The starting design was a 123-residue nanobody that sat against a largely helical surface of its target, a tail assembly chaperone.

Target: MASFSLDNIRTAAEAKYGSTDIELGDDTIRLLNPLRLPKAKRTALSQLQDRMGGEDADQEELLSEAIRLVAEHPKAADKLLKEVGGDLAVLAEIFDRYGKGAQVGEASASAT

Starting binder: QVQLVESGGGLAKPGGSLRLSCVATGTIYSILAMGWYRQAPGKDRELVAEIFLFGSINYADSVKGRFTISRDDAKNAVYLQMSDLKSEDTAVYYCNILALYIEGGRLKSKSYWGQGTRVTVSS

The predicted pose of the binder on its target:
């Protein structure tokens, strides 16, 4: 067995918990994996997820709030939301891609 | 339109283990949460475990420390590893997925349910 340096561990974490990147012209909008967020934002995401389960929840607004929490910085979120422009299909597709890329807590199905 | 197929149920002895699997097929429209519920004879369906898009995990108190939920988003699959099984765990276990859908021009969420897989823990 080999020991691992902290830098090697950081590199593995960055590869495993990568961002979802969206190209907008010359800009790249990065939506960060939840494990790469500060604790305050992880807590806010948890509270937002609770609201997503509500029977009459406005998912368009909740997903817009989620973009503001997971975007690398506030200007990135604002730019992305402006380009989405209330297009529900685009918004849903962003989170389909984000969920598949964010693989939090994932284990390989083949391991059984 | 989403279809869920559970597998892995069966007969176990007290103290034993089972692993449940659920695979979602069909057109999947942004999954917000995946989980397992169970219903014992004469009782209401109850949450066992769920895992959310953003990583929160919620377990029923009765299974905490004995059951582990995991998911594989690339395969749209969720798993439940059950250990230290007790007679109280006897139930039909249902896979559940909360996913986005559009109704009346609004973006909403909807739960999809599997057919269930029976778990029996012999006394």
């Amino acid at each position: 067995m080999a020991s691992f340096s902290l830098d090697n561990i950081r590199t593995a974490a960055e590869a495993k918990y990568g961002s979802t990147d969206i190209e907008l012209g010359d800009d790249t909008i990065r939506l960060l994996n939840p494990l790469r967020l500060p604790k305050a934002k992880r807590t806010a995401l948890s509270q937002l997820q609770d609201r997503m389960g509500g029977e009459d929840a406005d998912q368009e607004e909740l997903l817009s709030e989620a973009i503001r929490l997971v975007a690398e910085h506030p200007k990135a979120a604002d730019k992305l939301l402006k380009e989405v422009g209330g297009d529900l299909a685009v918004l849903a597709e962003i989170f389909d891609r984000y969920g598949k890329g964010a693989q939090v807590g994932e284990a390989s199905a083949s391991a059984t | 339109q989403v279809q869920l197929v559970e597998s892995g149920g069966g007969l176990a002895k007290p103290g034993g283990s089972l692993r449940l699997s659920c695979v979602a097929t069909g057109t999947i429209y942004s999954i917000l949460a995946m989980g397992w519920y169970r219903q014992a004879p004469g009782k209401d369906r109850e949450l066992v475990a769920e895992i959310f898009l953003f990583g929160s995990i919620n377990y029923a108190d009765s299974v905490k420390g004995r059951f582990t939920i995991s998911r594989d988003d690339a395969k749209n699959a969720v798993y439940l590893q059950m250990s230290d099984l007790k007679s109280e765990d006897t139930a039909v276990y249902y896979c559940n997925i909360l996913a986005l859908y559009i109704e009346g021009g609004r973006l909403k969420s909807k739960s999809y349910w599997g057919q269930g897989t029976r778990v029996t823990v012999s006394s």

Residues are numbered sequentially along each chain, without an antibody numbering scheme. All complexes were modeled, and every outcome is a prediction drawn from those models.

In CDR2, Phe54 lay among the target's Leu45, Met52, Ala66, Phe95 and Tyr98, while its backbone and Ser56 hydrogen-bonded to target Gln49. CDR1 rested on target Ala92 and Asp96. In CDR3, Leu100, Ile102 and Leu107 covered the target's Leu63, Leu88 and Ala92, and Leu107 and Ser109 hydrogen-bonded to target Gln59. This design was the first lead.

The L100T, S109F variant was predicted to bind the target far worse. Both edits fell in CDR3, and no reliable pose emerged. Threonine offers less nonpolar surface to target Leu63 and Ala92, and phenylalanine cannot make serine's hydrogen bond to target Gln59, so either may have contributed.

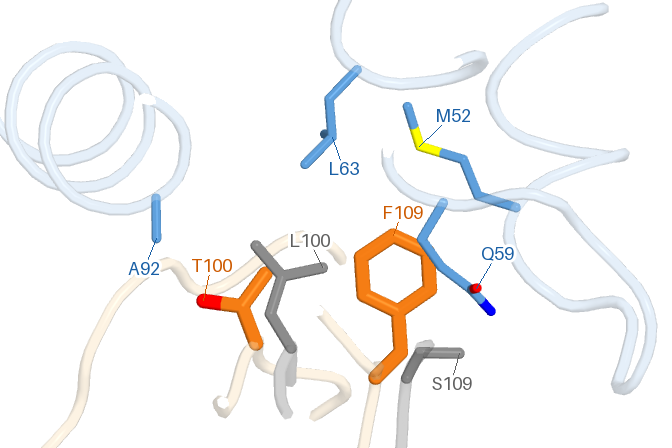
L100T and S109F near target Gln59, Leu63 and Ala92, with old side chains gray, new ones orange and target residues blue. Here and below, any dashes link polar atoms that lie close in one sampled model; a bond that most other predictions lack is treated as absent in the text.

The modeled complex with the F54L, S109D variant was far less tight than the current lead's. Again the binder found no dependable placement. Leucine may have underfilled the target's pocket around Phe95 and Tyr98, while aspartate put a charge where a neutral hydroxyl had met target Gln59.

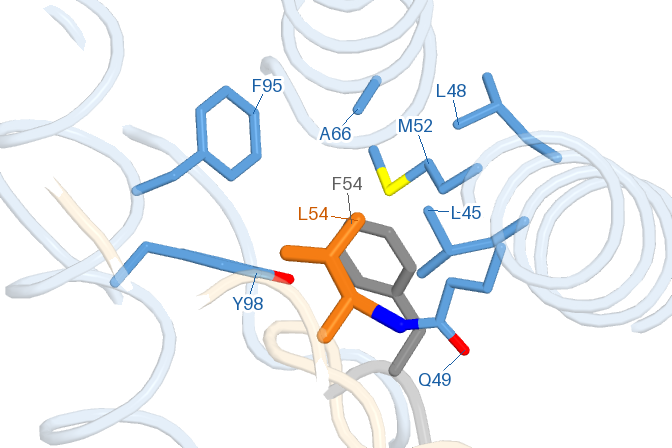
F54L among target Leu45, Met52, Phe95 and Tyr98.

The S56K, S111N variant gained predicted affinity. Ser56 had hydrogen-bonded to target Gln49. Lysine kept a backbone bond there, reached target Ser46 and formed a salt bridge with target Asp50. Nearby, binder Leu53 met target Phe95, Phe54 reached target Val70, and Gly55 bonded to target Gln49. Position 111 had no lasting contact either way, so lysine was the likelier cause. Both edits were carried forward in the new lead.

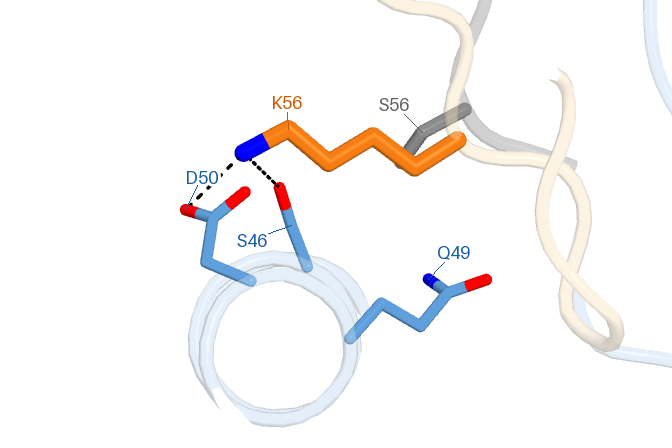
S56K beside target Ser46, Gln49 and Asp50.

Given N58A and L107F, the binder was expected to bind far worse. Asn58 in CDR2 had only grazed target Asp50, and alanine lost that touch. Phe107 in CDR3 added target Leu63 and Ala92 to leucine's partners, but the pose moved and the recently gained contacts of binder residues 53 to 55 disappeared. The larger ring may have displaced the binder.

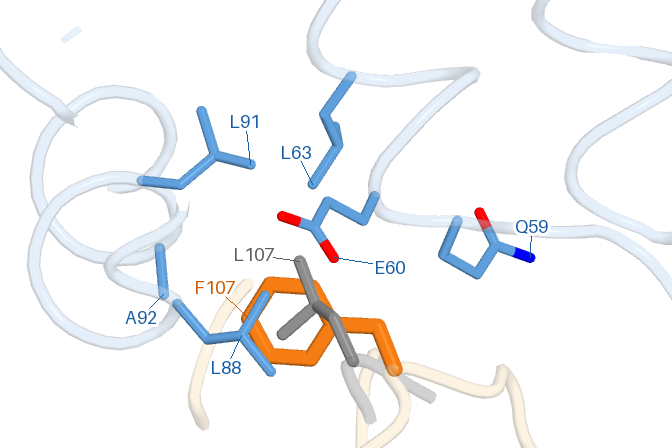
L107F near target Gln59, Leu63, Leu88 and Ala92.

In silico, L53R with G55D looked like a downgrade. In CDR2, Arg53 traded packing on target Phe95 for a salt bridge with target Asp96, and Asp55 lost glycine's backbone bond to target Gln49. The binder shifted, and Phe54 left target Met52, Ala66 and Val70. The salt bridge apparently could not compensate.

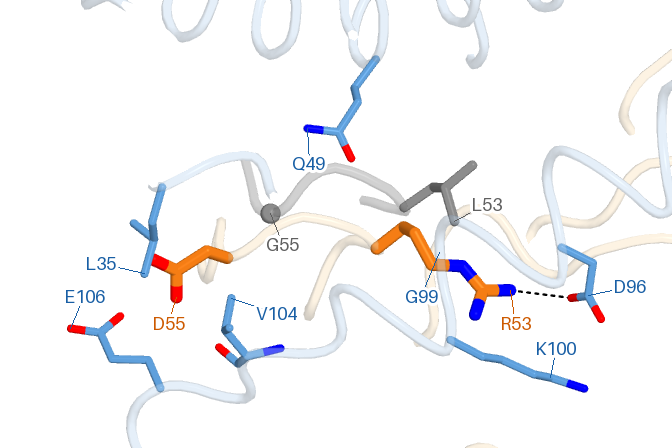
L53R and G55D near target Gln49, Asp96 and Gly99.

Judged against the current lead, the Y29N, G55D variant's predicted hold was far looser. Position 29 in CDR1 only brushed target Asp96, before and after. Asp55 bonded to target Val104 instead of Gln49, and in the altered pose binder Phe54 lost target Met52 and Ala66. Glycine's compactness and backbone freedom may help seat this loop.

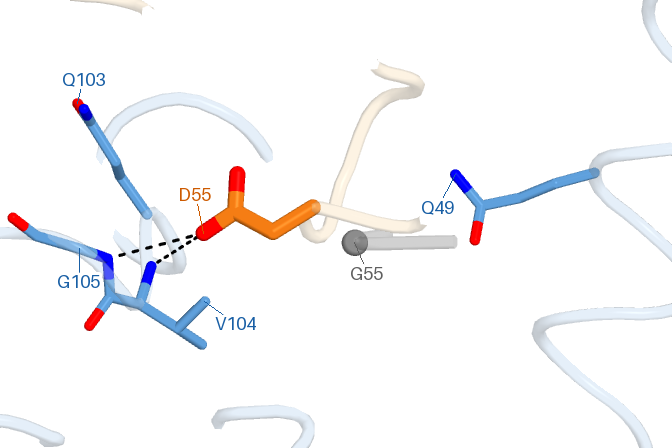
G55D near target Gln49 and Val104.

The F52K, L98N variant was predicted to bind about as well as the current lead, which was retained. Lys52 in CDR2 still lay against target Gln49, adding a bond to its backbone and a salt bridge with target Asp50. Position 98 in CDR3 stayed marginal. Binder Ser109, however, moved from target Gln59 to Gly53, so gains and losses may have canceled.

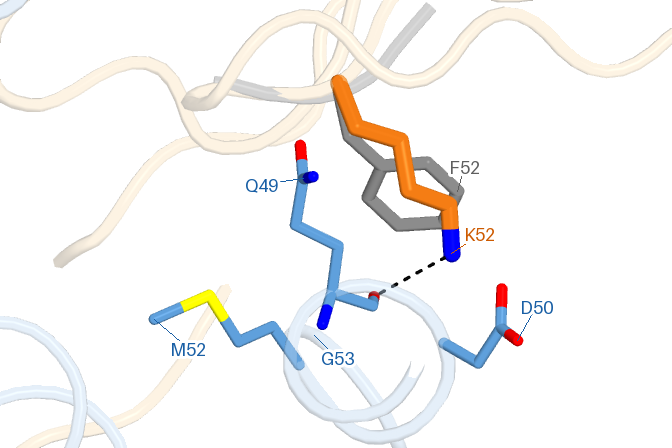
F52K beside target Gln49 and Asp50.

The K56N, S109N complex was modeled as less tight than the current lead's. The shorter, neutral Asn56 lost the salt bridge to target Asp50 and scarcely reached target Ser46. Asn109 left target Gln59 for the backbone of target Met52 and Gly54. The pose shifted, loosening the contacts of binder residues 53 to 55.

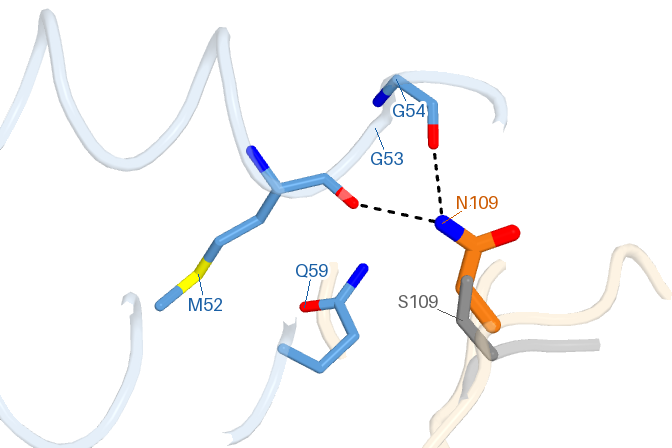
S109N near target Met52, Gly54 and Gln59.

The K56S, R106S variant lost predicted affinity. Position 106 in CDR3 merely skimmed target Leu88 in both forms. Returning position 56 to serine removed the links to target Ser46 and Asp50, along with the neighboring contacts that had arrived with lysine. This supported the inference that Lys56 helped settle CDR2.

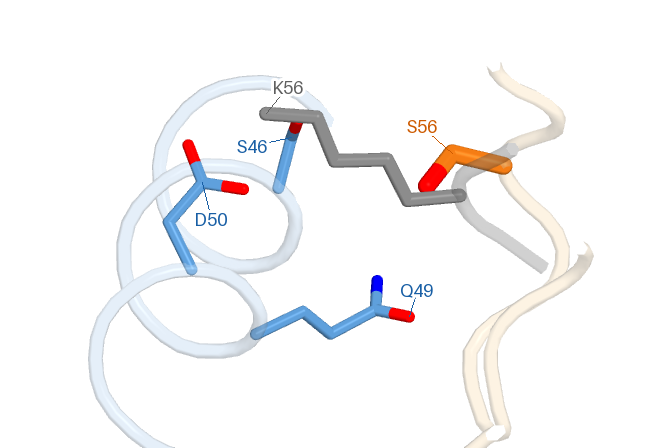
K56S beside target Ser46, Gln49 and Asp50.

With S30A and G105D, the binder was expected to bind better. Ser30 in CDR1 had hydrogen-bonded to target Ala92 and Asp96. Alanine gave up those bonds and packed against target Phe95 and Asp96, perhaps suiting the pocket's nonpolar rim. Position 105 in CDR3 stayed in slight contact with target Leu88, and the two effects could not be separated. This variant became the current lead.

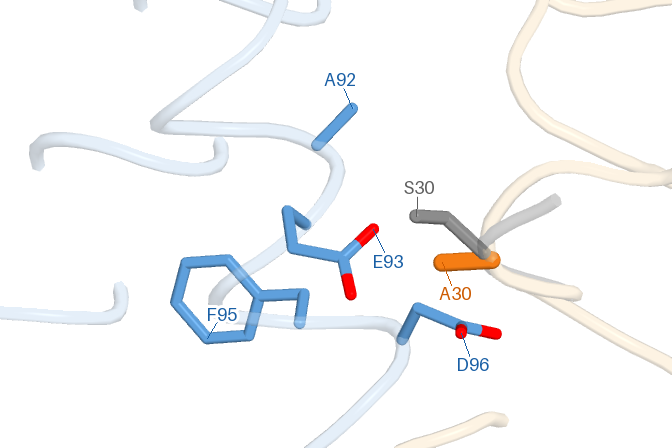
S30A near target Ala92, Phe95 and Asp96.

Computationally, L32I with S109N looked like a wash, and neither edit was kept. In CDR1, residue 32 exchanged target Gln59 for Met52. Asn109 preserved the hydrogen bond to target Gln59 and added one to the backbone of target Met52. Asparagine could evidently be accommodated here, at least with these neighbors.

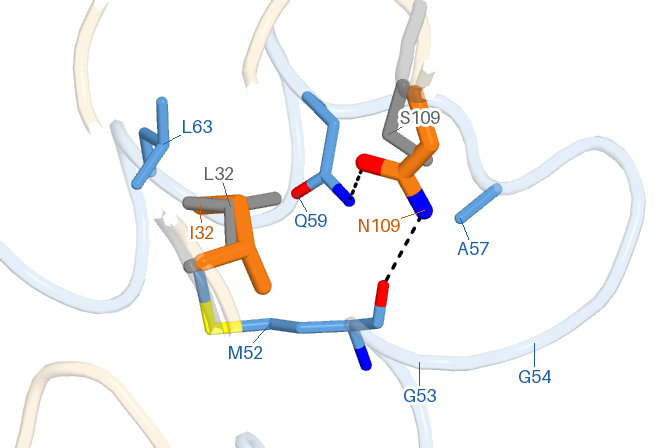
L32I and S109N near target Met52 and Gln59.

Against the current lead, the L107R, S109Y variant's modeled hold was much looser. Leu107 had paired its backbone with that of target Gln59 and packed on target Glu60 and Leu88. Arginine made only glancing contacts around target Leu88, and Tyr109 touched target Gln59 without bonding to it. Losing both CDR3 hydrogen bonds plausibly explained the changed pose.

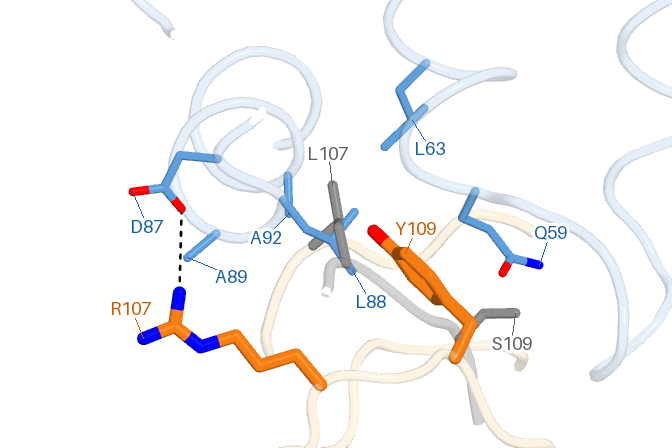
L107R and S109Y near target Gln59 and Leu88, with the old binder laid onto the new pose.

The K56L, Y59H variant was predicted to bind worse. Leu56 still touched target Ser46 but could form neither lysine's hydrogen bond nor its salt bridge to target Asp50, suggesting that bulk alone was insufficient. His59, at the end of CDR2, gained a contact with target Ala109, while binder Gly55 lost its bond to target Gln49.

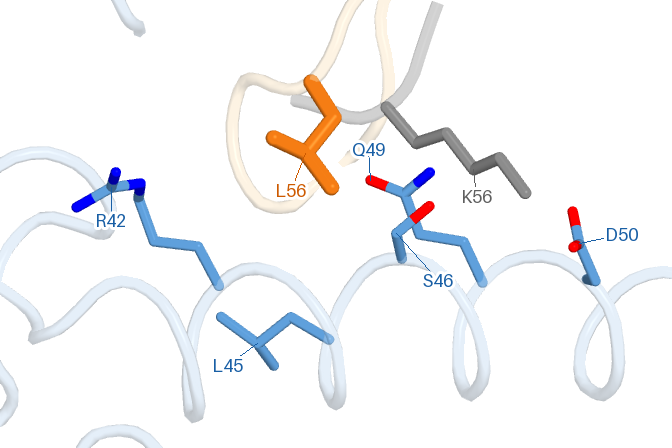
K56L beside target Ser46 and Asp50.

The computed complex with F52S and K108H was less tight than the current lead's. Ser52 still met target Gln49, and position 108 in CDR3 still only grazed target Gln59, so the direct contacts explained little. The pose nevertheless shifted, costing binder Leu107 its backbone bond to target Gln59 and Leu53 its contact with target Phe95.

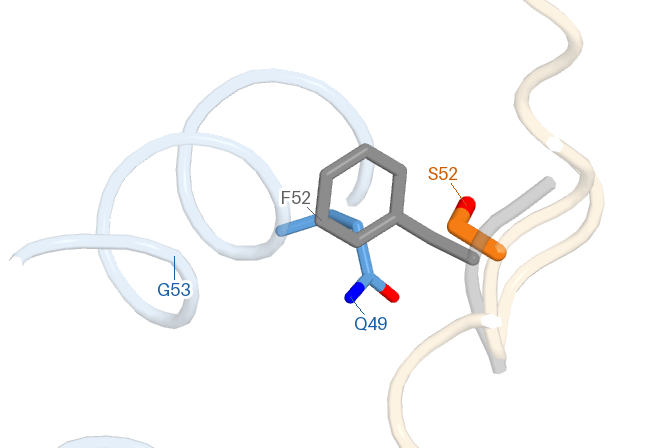
F52S near target Gln49 and Gly53.

The L53I, I102W variant kept its predicted affinity, and the current lead stood. Ile53 retained target Phe95 and added target Met52 and Gly99. Trp102 covered the same target residues as isoleucine, Leu88 and Ala89. Binder Ala30 and Phe54 lost target Phe95 and Pro34, respectively. Both sites seemed to tolerate another hydrophobic shape.

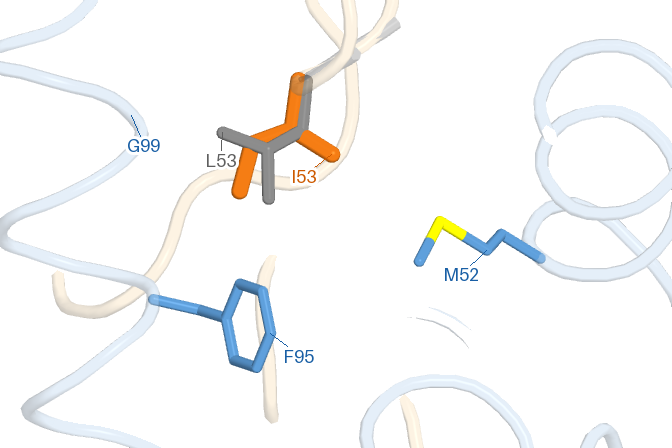
L53I near target Met52, Phe95 and Gly99.

Given Y29G and F54L, the binder was expected to bind worse. Glycine removed the CDR1 contact with target Ala92. Leu54 stayed in the pocket but no longer reached target Pro34, Met52, Ala66 or Val70, consistent with a cavity better filled by an aromatic ring. The binder also moved, breaking the bond from Lys56 to target Ser46.

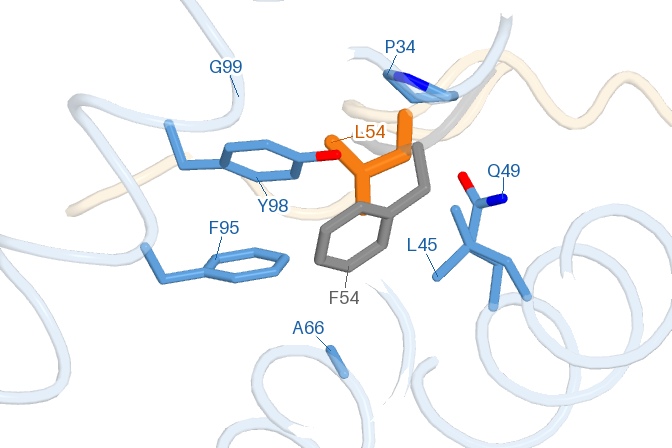
F54L among target Leu45, Ala66, Phe95 and Tyr98.

In the models, F52K with S109K looked like a major downgrade. Lys52 again paired with target Asp50, but Lys109 abandoned target Gln59 for the stretch from target Met52 to Gly54. The pose changed, and binder Phe54 lost target Pro34 and Met52. Since F52K had been tolerated in an earlier pairing, the long, charged residue at 109 was the stronger suspect.

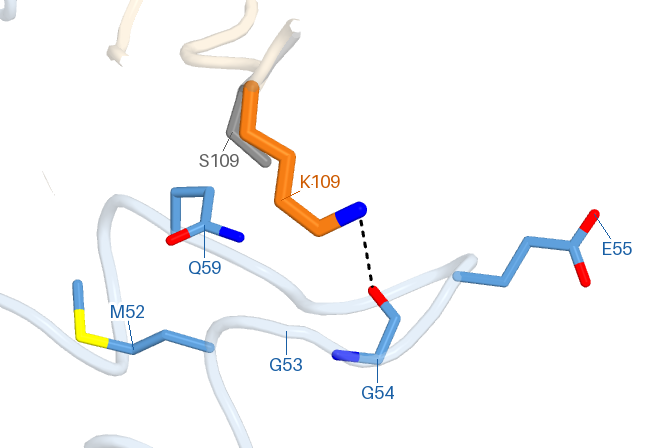
S109K near target Met52, Gly54 and Gln59.

Compared with the current lead, the Y59W, S109T variant had a looser predicted hold. Trp59, where tyrosine had made no lasting contact, just brushed the target's C-terminal tail. Thr109 touched target Gln59 but lost the hydrogen bond, as did the backbone of binder Leu107. Threonine's branch may have crowded the site despite its hydroxyl.

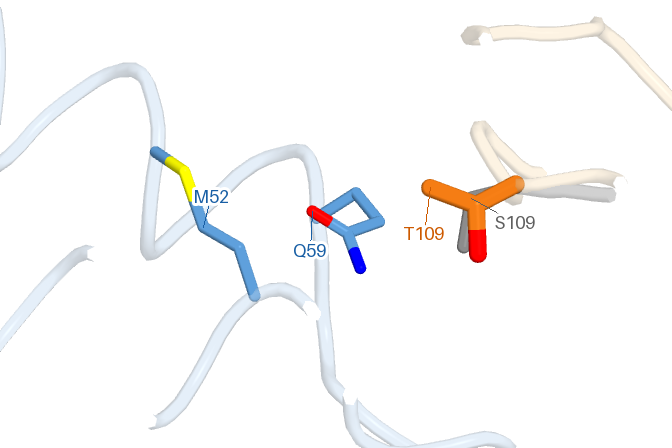
S109T near target Met52 and Gln59.

The Y29V, G55N variant was predicted to bind worse. Val29 maintained contact with target Ala92, although binder Ala30 lost target Phe95. Asn55 lay against target Val104 and lacked glycine's bond to target Gln49. The same loss had occurred with aspartate, suggesting that the difficulty at 55 went beyond charge.

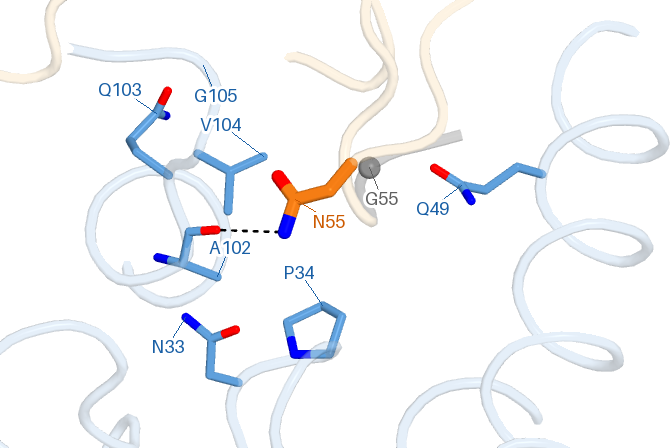
G55N near target Gln49 and Val104.

The best design overall carried S30A, S56K, G105D and S111N. It was predicted to bind far better than the starting design, with moderate confidence in its modeled interface.

Final binder: QVQLVESGGGLAKPGGSLRLSCVATGTIYAILAMGWYRQAPGKDRELVAEIFLFGKINYADSVKGRFTISRDDAKNAVYLQMSDLKSEDTAVYYCNILALYIEGDRLKSKNYWGQGTRVTVSS

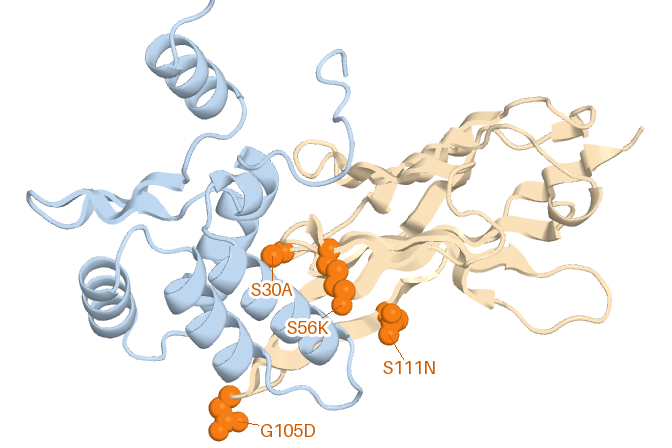
The final complex, with the target pale blue, the binder pale orange and side chains differing from the start shown as orange spheres.

Because edits came in pairs, preferences at single positions remained inferences. In CDR2, the predictions favored phenylalanine at 54 to fill the target's hydrophobic pocket, leucine or isoleucine at 53 against target Phe95, glycine at 55 bonding to target Gln49, and lysine at 56 reaching target Ser46 and Asp50. In CDR1, they favored alanine at 30, as tested alongside Asp105.

In CDR3, they favored leucines at 100 and 107, a hydrophobic residue at 102 over target Leu88, and serine or asparagine at 109, keeping the hydrogen bonds to target Gln59. They argued against shrinking binder Phe54, adding a side chain at 55, removing the charge at 56, or placing larger or charged residues at 107 and bulky, branched or charged ones at 109. Across the variants, new contacts did not improve predicted binding when they came at the expense of the target's pocket or its Gln59.